# Mutating a minibinder against an Hpt domain-containing protein

Target, an Hpt domain-containing protein from Desulfovibrionaceae: MRIILPKLVCGCYAMTNGEKKMVEDLFDSGSFMQSLGGDAGLASELLEAYLEDSLVRAEELGRALDEGDAPAAAKAAHSLKGMSGVVRASRLVSMALEMEVASRDARLDQVRAMRPNLDETLHETLGLMLAFLQTLKQ

Starting binder, 68 residues: MLRRIKELRARALEQGDLKAFRKVVNAAKGAPEYRPYVKEAKKEYKEYPEENGIDDEESAEFLASEDQ

Modelled complex:
């Protein structure tokens, strides 16, 4: 039975097309690198900035929601949306857009309901970026 | 993020590295929110000294590529 588990681990070697699309929605490293002409140094600098700035903006969004500050929530979501576009993290772009629109409409209960999914998606994306960043630095 | 993009663009310009300049601006095209900065960067690129001649086709593509 444990021997079968190593076989299953080896099987994850070949991702399905659906799994590839889910990963690309989190962080499309191919599109990101293509935008930079394959420049690993520039890619590393931009990803390092994203790793720091995205967490700051997510924290600001959370604080704004805790305080009921709709303009601040919209501003934080807008910033997260822009930076996520630069690094080709399209799912975060879509989520941040929805949160920005809802915040501008002062529908903060809707924005608060999205927080767990935003936090989960952000951490998944940052994990992929961190792994990718390590391959650039080797 | 926009601050880092501006810093990288300024560094590329100071070094005369037109390829790095174009690369940083092209990455920023992924964010419609940064469109005013992309437009400003293209104006700055056009004012760069004649050393651009080596990559005329790439320069023309860069300047002609509209973000819509």
């Amino acid at each position: 039975m444990r021997i079968i588990l190593p076989k299953l681990v080896c099987g994850c070697y070949a991702m399905t097309n659906g799994e590839k699309k889910m990963v690309e929605d989190l962080f499309d490293s191919g599109s990101f690198m293509q935008s930079l002409g394959g420049d690993a140094g520039l890619a590393s600098e931009l990803l390092e900035a994203y790793l720091e700035d995205s967490l700051v903006r997510a924290e600001e969004l959370g604080r704004a929601l805790d305080e009921g500050d709709a303009p601040a929530a919209a501003k934080a979501a807008h910033s997260l949306k822009g930076m996520s576009g630069v690094v080709r993290a399209s799912r975060l772009v879509s989520m941040a857009l929805e949160m920005e629109v809802a915040s501008r409409d002062a529908r903060l209960d809707q924005v608060r309901a999205m927080r767990p999914n935003l936090d989960e998606t952000l951490h998944e994306t940052l994990g992929l970026m961190l792994a990718f960043l390590q391959t650039l630095k080797q | 993020m926009l601050r880092r993009i501006k810093e990288l663009r300024a560094r590329a310009l100071e070094q005369g590295d037109l390829k790095a300049f174009r690369k940083v601006v092209n990455a920023a095209k992924g964010a419609p929110e940064y469109r005013p900065y992309v437009k400003e960067a293209k104006k700055e690129y056009k004012e760069y000294p004649e050393e651009n001649g080596i990559d005329d086709e790439e320069s023309a593509e860069f300047l002609a590529s509209e973000d819509q």

The site was largely helical. The target's L36, L42, L46, A49, Y50, M83 and V86 formed a nonpolar surface, accompanied by acidic D39, E45 and D53 and basic K81 and R88. No binder was made or assayed; all structures and binding effects were predicted.

The binder's M1 lay against target L46, A49, Y50, M83 and V86. In its first helix, I5 and L8 made nonpolar contacts, while R4 and R11 paired with target E45. Its second helix contributed K23, V24 and A27, and further along, A31, E33 and Y34 gathered around target G82. This binder was the first working design.

Mutant 1. The predicted result of A20I, A27Y and A28I was a large setback. The three alanines of helix 2 had lain near target L42, L36 and V86, respectively. The mutant could not be placed reliably on the target. Crowding by the larger side chains was plausible, but no single mutation could be blamed.

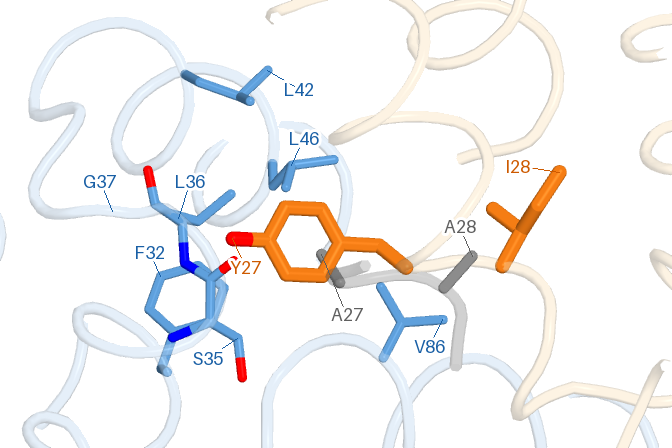
A27Y and A28I near target L36, L42 and V86, with old side chains gray, new ones orange and target residues blue. The close-ups each come from a single predicted structure, whose polar contacts are dashed; only those that persist from model to model count as bonds in the text.

Mutant 2. With L8M and V24W, the binder's modelled hold on the target was weaker. Binder L8 had rested against target L42, E45 and L46. The tryptophan now covered those residues and the methionine found no stable partner, suggesting that the large ring had displaced it. The salt bridge from binder R11 to target E45 also disappeared.

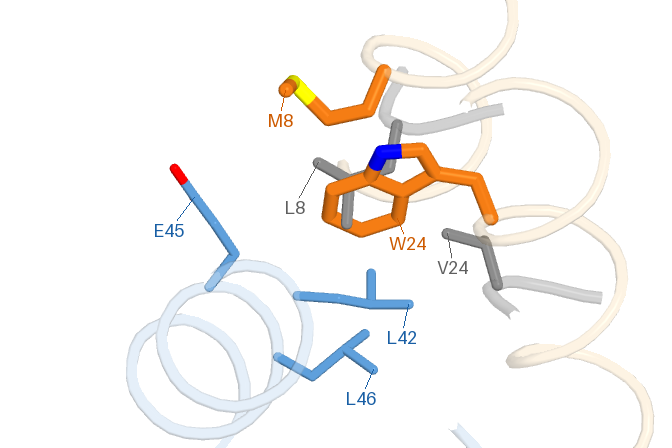
V24W and L8M beside target L42, E45 and L46.

Mutant 3. After N26D and A31M, predicted affinity appeared far lower than that of the working design. The methionine extended its reach from target G82 to M83 and V86, while the aspartate lost the asparagine's faint contact with target S35 and R88. Binder I5 and A27 came away from target V86 and L36, so a local gain may have cost packing elsewhere.

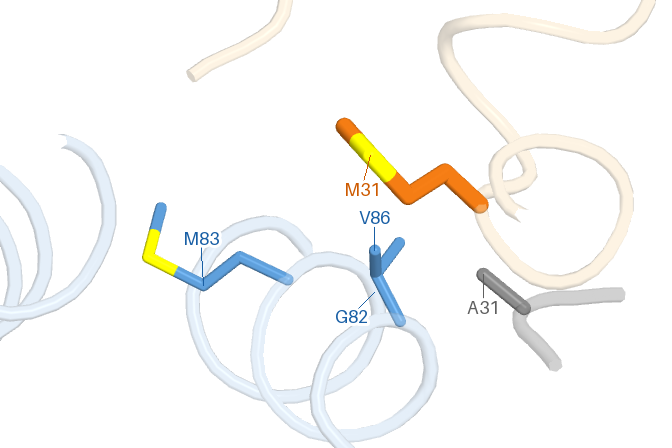
A31M beside target G82, M83 and V86.

Mutant 4. R11K, V24I and E33R, modelled against the target, gave a large loss in affinity. No dependable complex emerged. Binder V24 had touched target L42, and binder R11 and E33 had formed salt bridges with target E45 and K81. An arginine facing K81 could have been repelled, although that mutation was not examined alone.

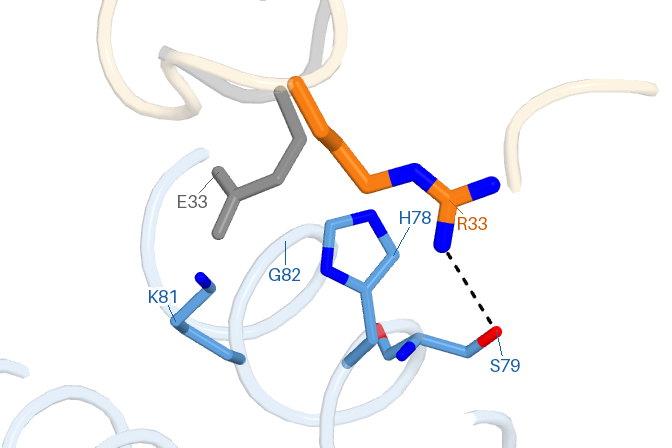
E33R near target H78, K81 and G82.

Mutant 5. Under R11Q and A27L, predicted binding was severely impaired. Glutamine removed a charge that had paired with target E45, and leucine added bulk where alanine had fitted against target L36. Either might have mattered, but the mutant's position was too uncertain to tell.

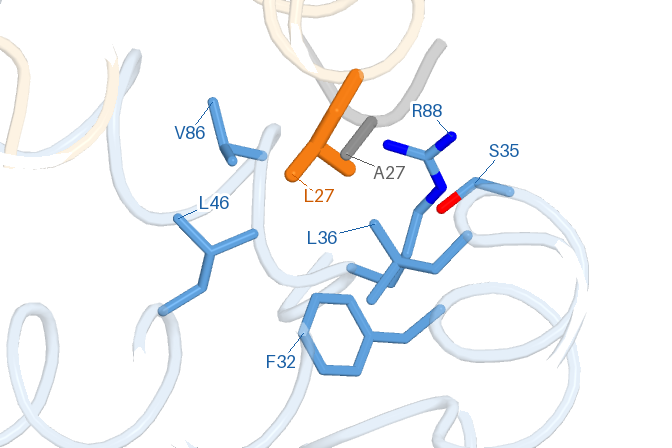
A27L near target L36, V86 and R88.

Mutant 6. With R11L, A20L and A28R in place, computed binding was much weaker than for the working design. Again target E45 was denied a charged partner, and long side chains replaced alanines that had grazed target L42 and V86. Without a credible bound arrangement, crowding remained only an inference.

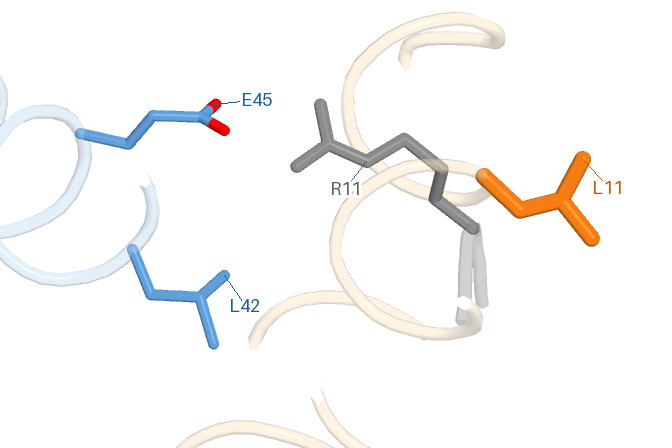
R11L near target L42 and E45, with the mutant laid onto the earlier design's pose.

Mutant 7. R4K and Q15E amounted to a predicted improvement. Lysine kept the arginine's salt bridge to target E45 and its contact with target A49, so either positive side chain seemed to suit this position. Binder residue 15 had no lasting contact before or after. The contacts did not explain the gain. Both mutations entered the working design.

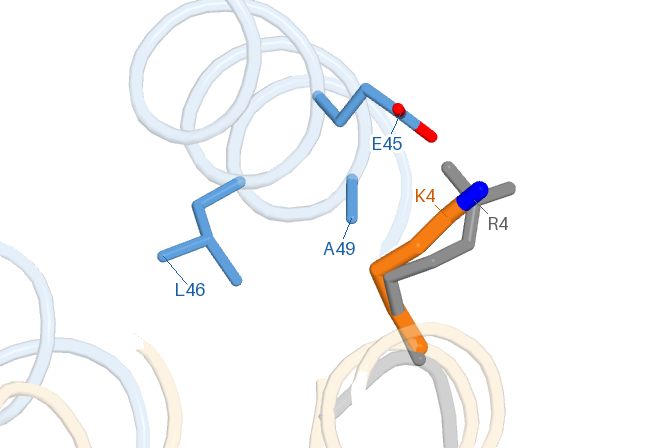
R4K beside target E45, L46 and A49.

Mutant 8. In the mutant carrying L8D, A31G and E33L, the predicted hold on the target was far weaker. No trustworthy placement was found. Aspartate put a negative charge where leucine had met target L42, L46 and acidic E45, probably a poor match. The other mutations removed a methyl group touching target G82 and the charge paired with target K81.

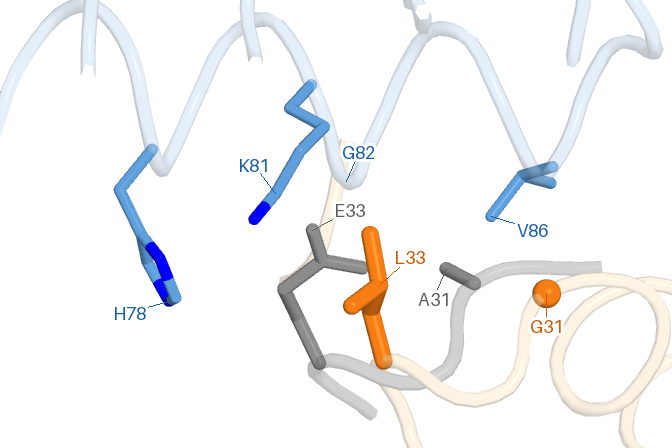
E33L and A31G near target H78, K81 and G82, superimposed on the earlier design's pose.

Mutant 9. For A31S and K39R, computed affinity seemed about the same as that of the working design. Serine preserved the contact with target G82, added a hydrogen bond to its backbone and reached target G85. Binder residue 39 stayed out of the interface. A small polar group thus appeared tolerable at position 31, but neither mutation was kept.

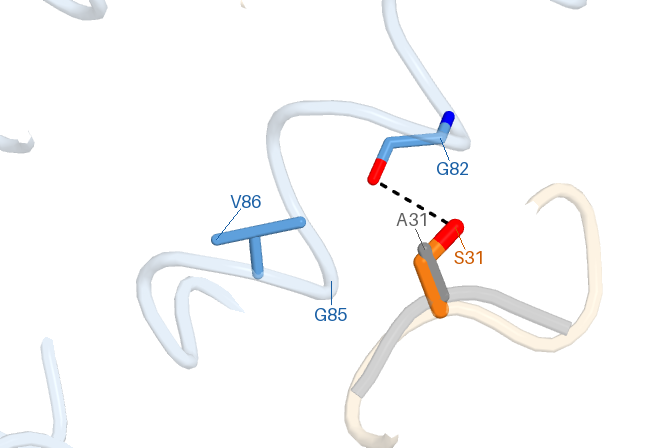
A31S beside target G82, G85 and V86.

Mutant 10. K23L and A28L produced a large loss in predicted affinity. Leucine at position 23 retained the lysine's contacts with target L36 and L42 but lost its salt bridge to target D39. Leucine at 28, like the alanine, only brushed target V86. The effects of lost charge and added bulk could not be separated.

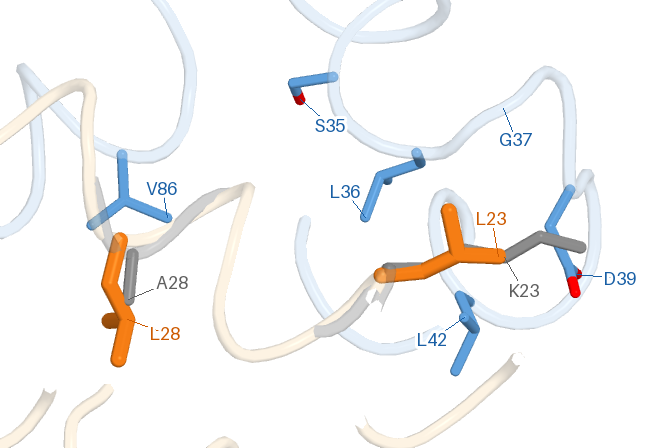
K23L and A28L near target L36, D39, L42 and V86.

Mutant 11. Modelled binding under K23Q and G30L was greatly impaired. Glutamine neutralized the position facing target D39, and leucine replaced a glycine that had skimmed target G85, V86 and R88. The end of helix 2 may have lacked room for leucine, but there was no reliable structure to confirm this.

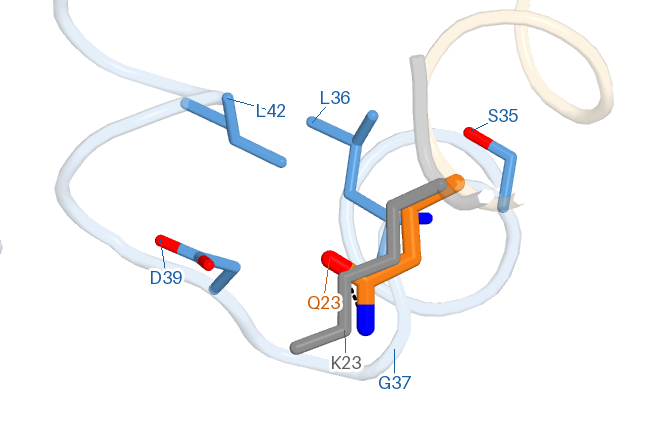
K23Q near target L36, D39 and L42.

Mutant 12. With I5F, N26Q and G30S in place, binding was predicted to be weaker than for the working design. Phenylalanine reached target L46 as well as V86, serine hydrogen-bonded to target R88, and glutamine made no persistent contact. However, binder M1, L8 and K23 lost their packing against target V86, L46 and L36, respectively. The ring may have competed with its neighbors for the same surface.

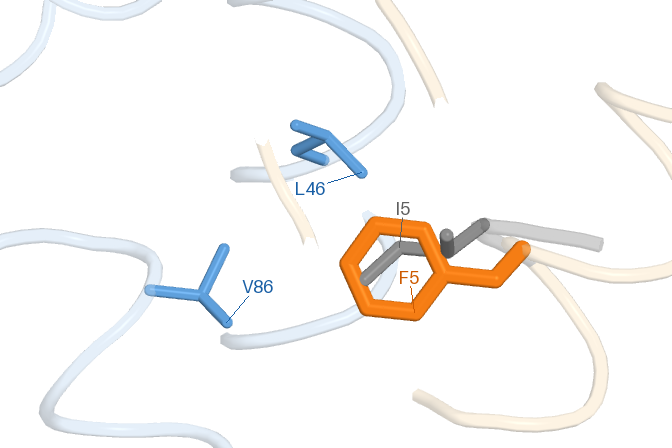
I5F beside target L46 and V86.

Mutant 13. The computed result of I5V, L8A and K23E was a major setback. Smaller side chains offered less nonpolar surface to target V86, L42 and L46, and glutamate brought a like charge toward target D39. All were plausible liabilities, though the mutant could not be positioned with any certainty.

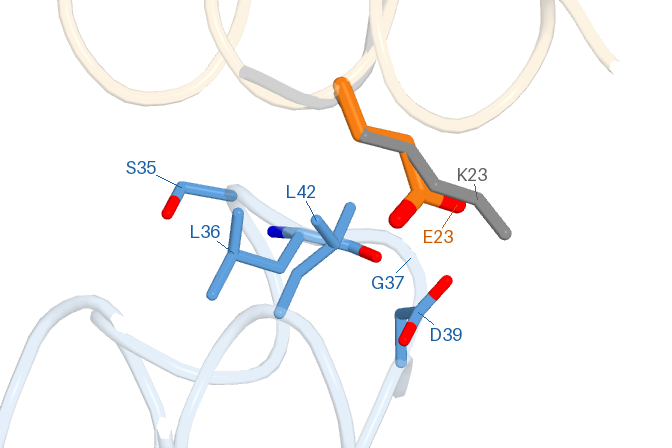
K23E near target L36, D39 and L42, overlaid on the earlier design's pose.

Mutant 14. With K23Q, G30A and E33L, the binder's expected hold was much weaker. Glutamine stayed against target L36 and L42 and hydrogen-bonded to the L36 backbone, while alanine, like glycine before it, made only glancing contact. Leucine touched only target H78. The salt bridges to target D39 and K81 were gone, and binder A27 lost its contacts with target L36 and R88, leaving several possible causes.

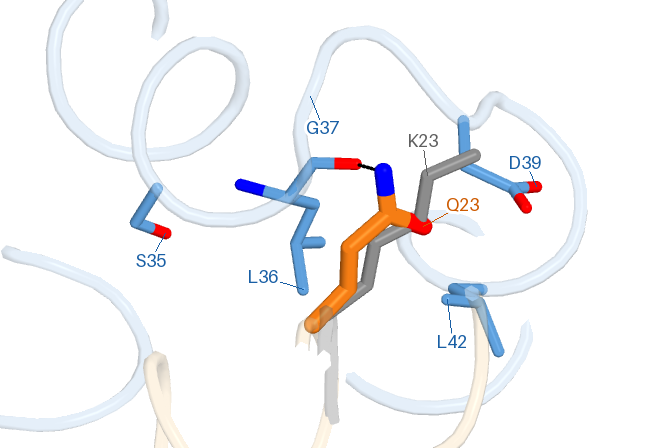
K23Q beside target S35, L36, D39 and L42.

Mutant 15. After K23G and E66P, predicted affinity appeared higher than that of the working design. Glycine gave up the salt bridge to target D39, which was therefore dispensable here, and only grazed target S35 and L36. Binder K19 and N26 now settled against target G37 and S35, suggesting that removing the side chain let helix 2 approach more closely. The gain came although binder E7 neared the like-charged target E45 and binder E33 lost its packing against target G82. Residue 66 remained outside the interface, but an effect of the proline could not be excluded. Both mutations were carried forward.

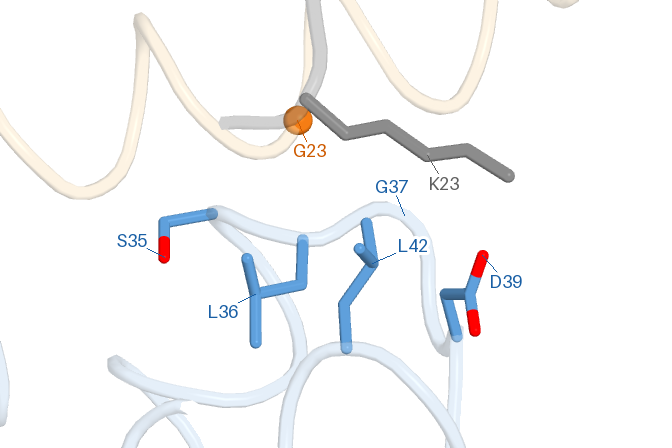
K23G near target S35, L36, G37 and D39.

Mutant 16. I5N and K19L, modelled against the target, gave a steep loss in affinity. Asparagine put a polar group where isoleucine had met target V86, and leucine replaced a lysine that had hydrogen-bonded to the backbone of target G37. Either mismatch could have contributed; no convincing complex was obtained.

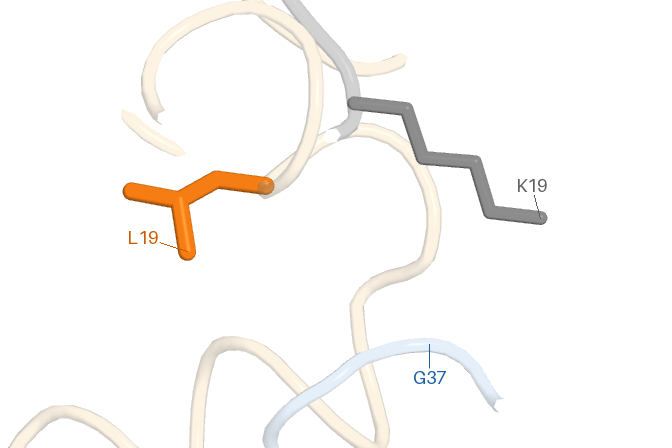
K19L near target G37, with the mutant laid onto the earlier design's pose.

Mutant 17. Under P49L, N52H and Q68N, predicted binding was improved. None of these binder positions engaged the target before or after. Binder E33 shifted its packing from target K81 to G82 while keeping its salt bridge. Replacing a proline might have steadied helix 3, but the contacts offered no clear explanation. All three mutations joined the working design.

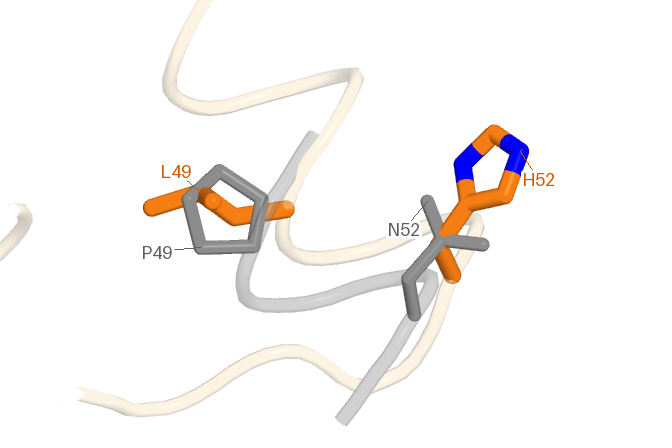
P49L and N52H, with no target residue close enough to be drawn.

Mutant 18. With R22F and N26G in place, computed binding was far weaker than for the working design. Phenylalanine, like arginine, scarcely reached target S35. Glycine kept the backbone hydrogen bond to target R88 but lost the asparagine's packing against S35, and may have loosened helix 2. Binder M1 also left target V86, and binder E33 lost a hydrogen bond to the backbone of target G82.

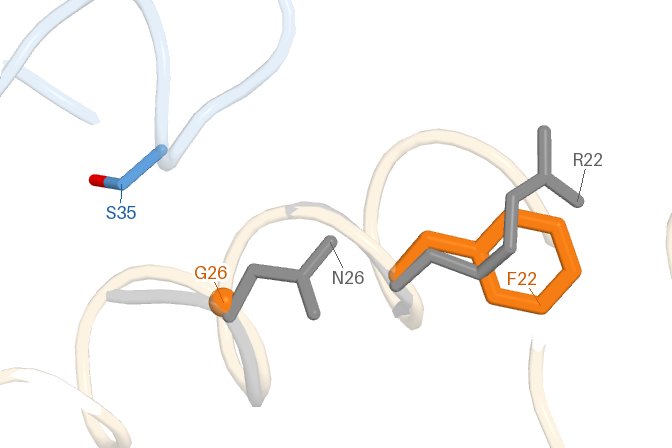
N26G and R22F beside target S35.

The best design overall was mutant 17, which carried R4K, Q15E, K23G, P49L, N52H, E66P and Q68N. It was predicted to bind far better than the starting binder, and its interface was modelled with confidence.

Final sequence: MLRKIKELRARALEEGDLKAFRGVVNAAKGAPEYRPYVKEAKKEYKEYLEEHGIDDEESAEFLASPDN

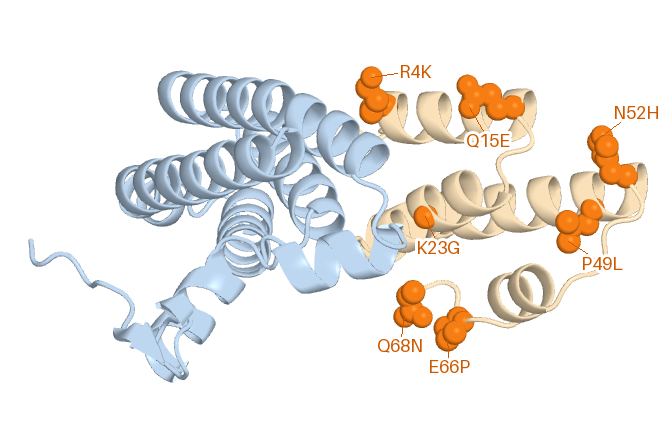
The final complex, with the target pale blue, the binder pale orange and side chains that differ from the start as orange spheres.

Against this target, the predictions favored nonpolar side chains of moderate size: binder M1, I5, L8 and V24 over the surface around target L42, L46 and V86, joined by aromatic Y34 at target G82 and V86. They favored positive residues at binder positions 4 and 11 facing target E45, and glutamate at 33 facing target K81. Helix 2 fared best with glycine at 23 and 30 and alanine at 20, 27 and 28, while its polar K19 and N26 met target G37 and S35. Binder position 31 accepted alanine or serine.

The predictions disfavored designs that added bulk along that face of helix 2 or at position 31, put polar groups at 5 or 8, or removed the charges at 11 or 33. New contacts were a poor guide when established ones were lost in exchange. Because every mutant combined mutations, these preferences for individual positions remained inferences.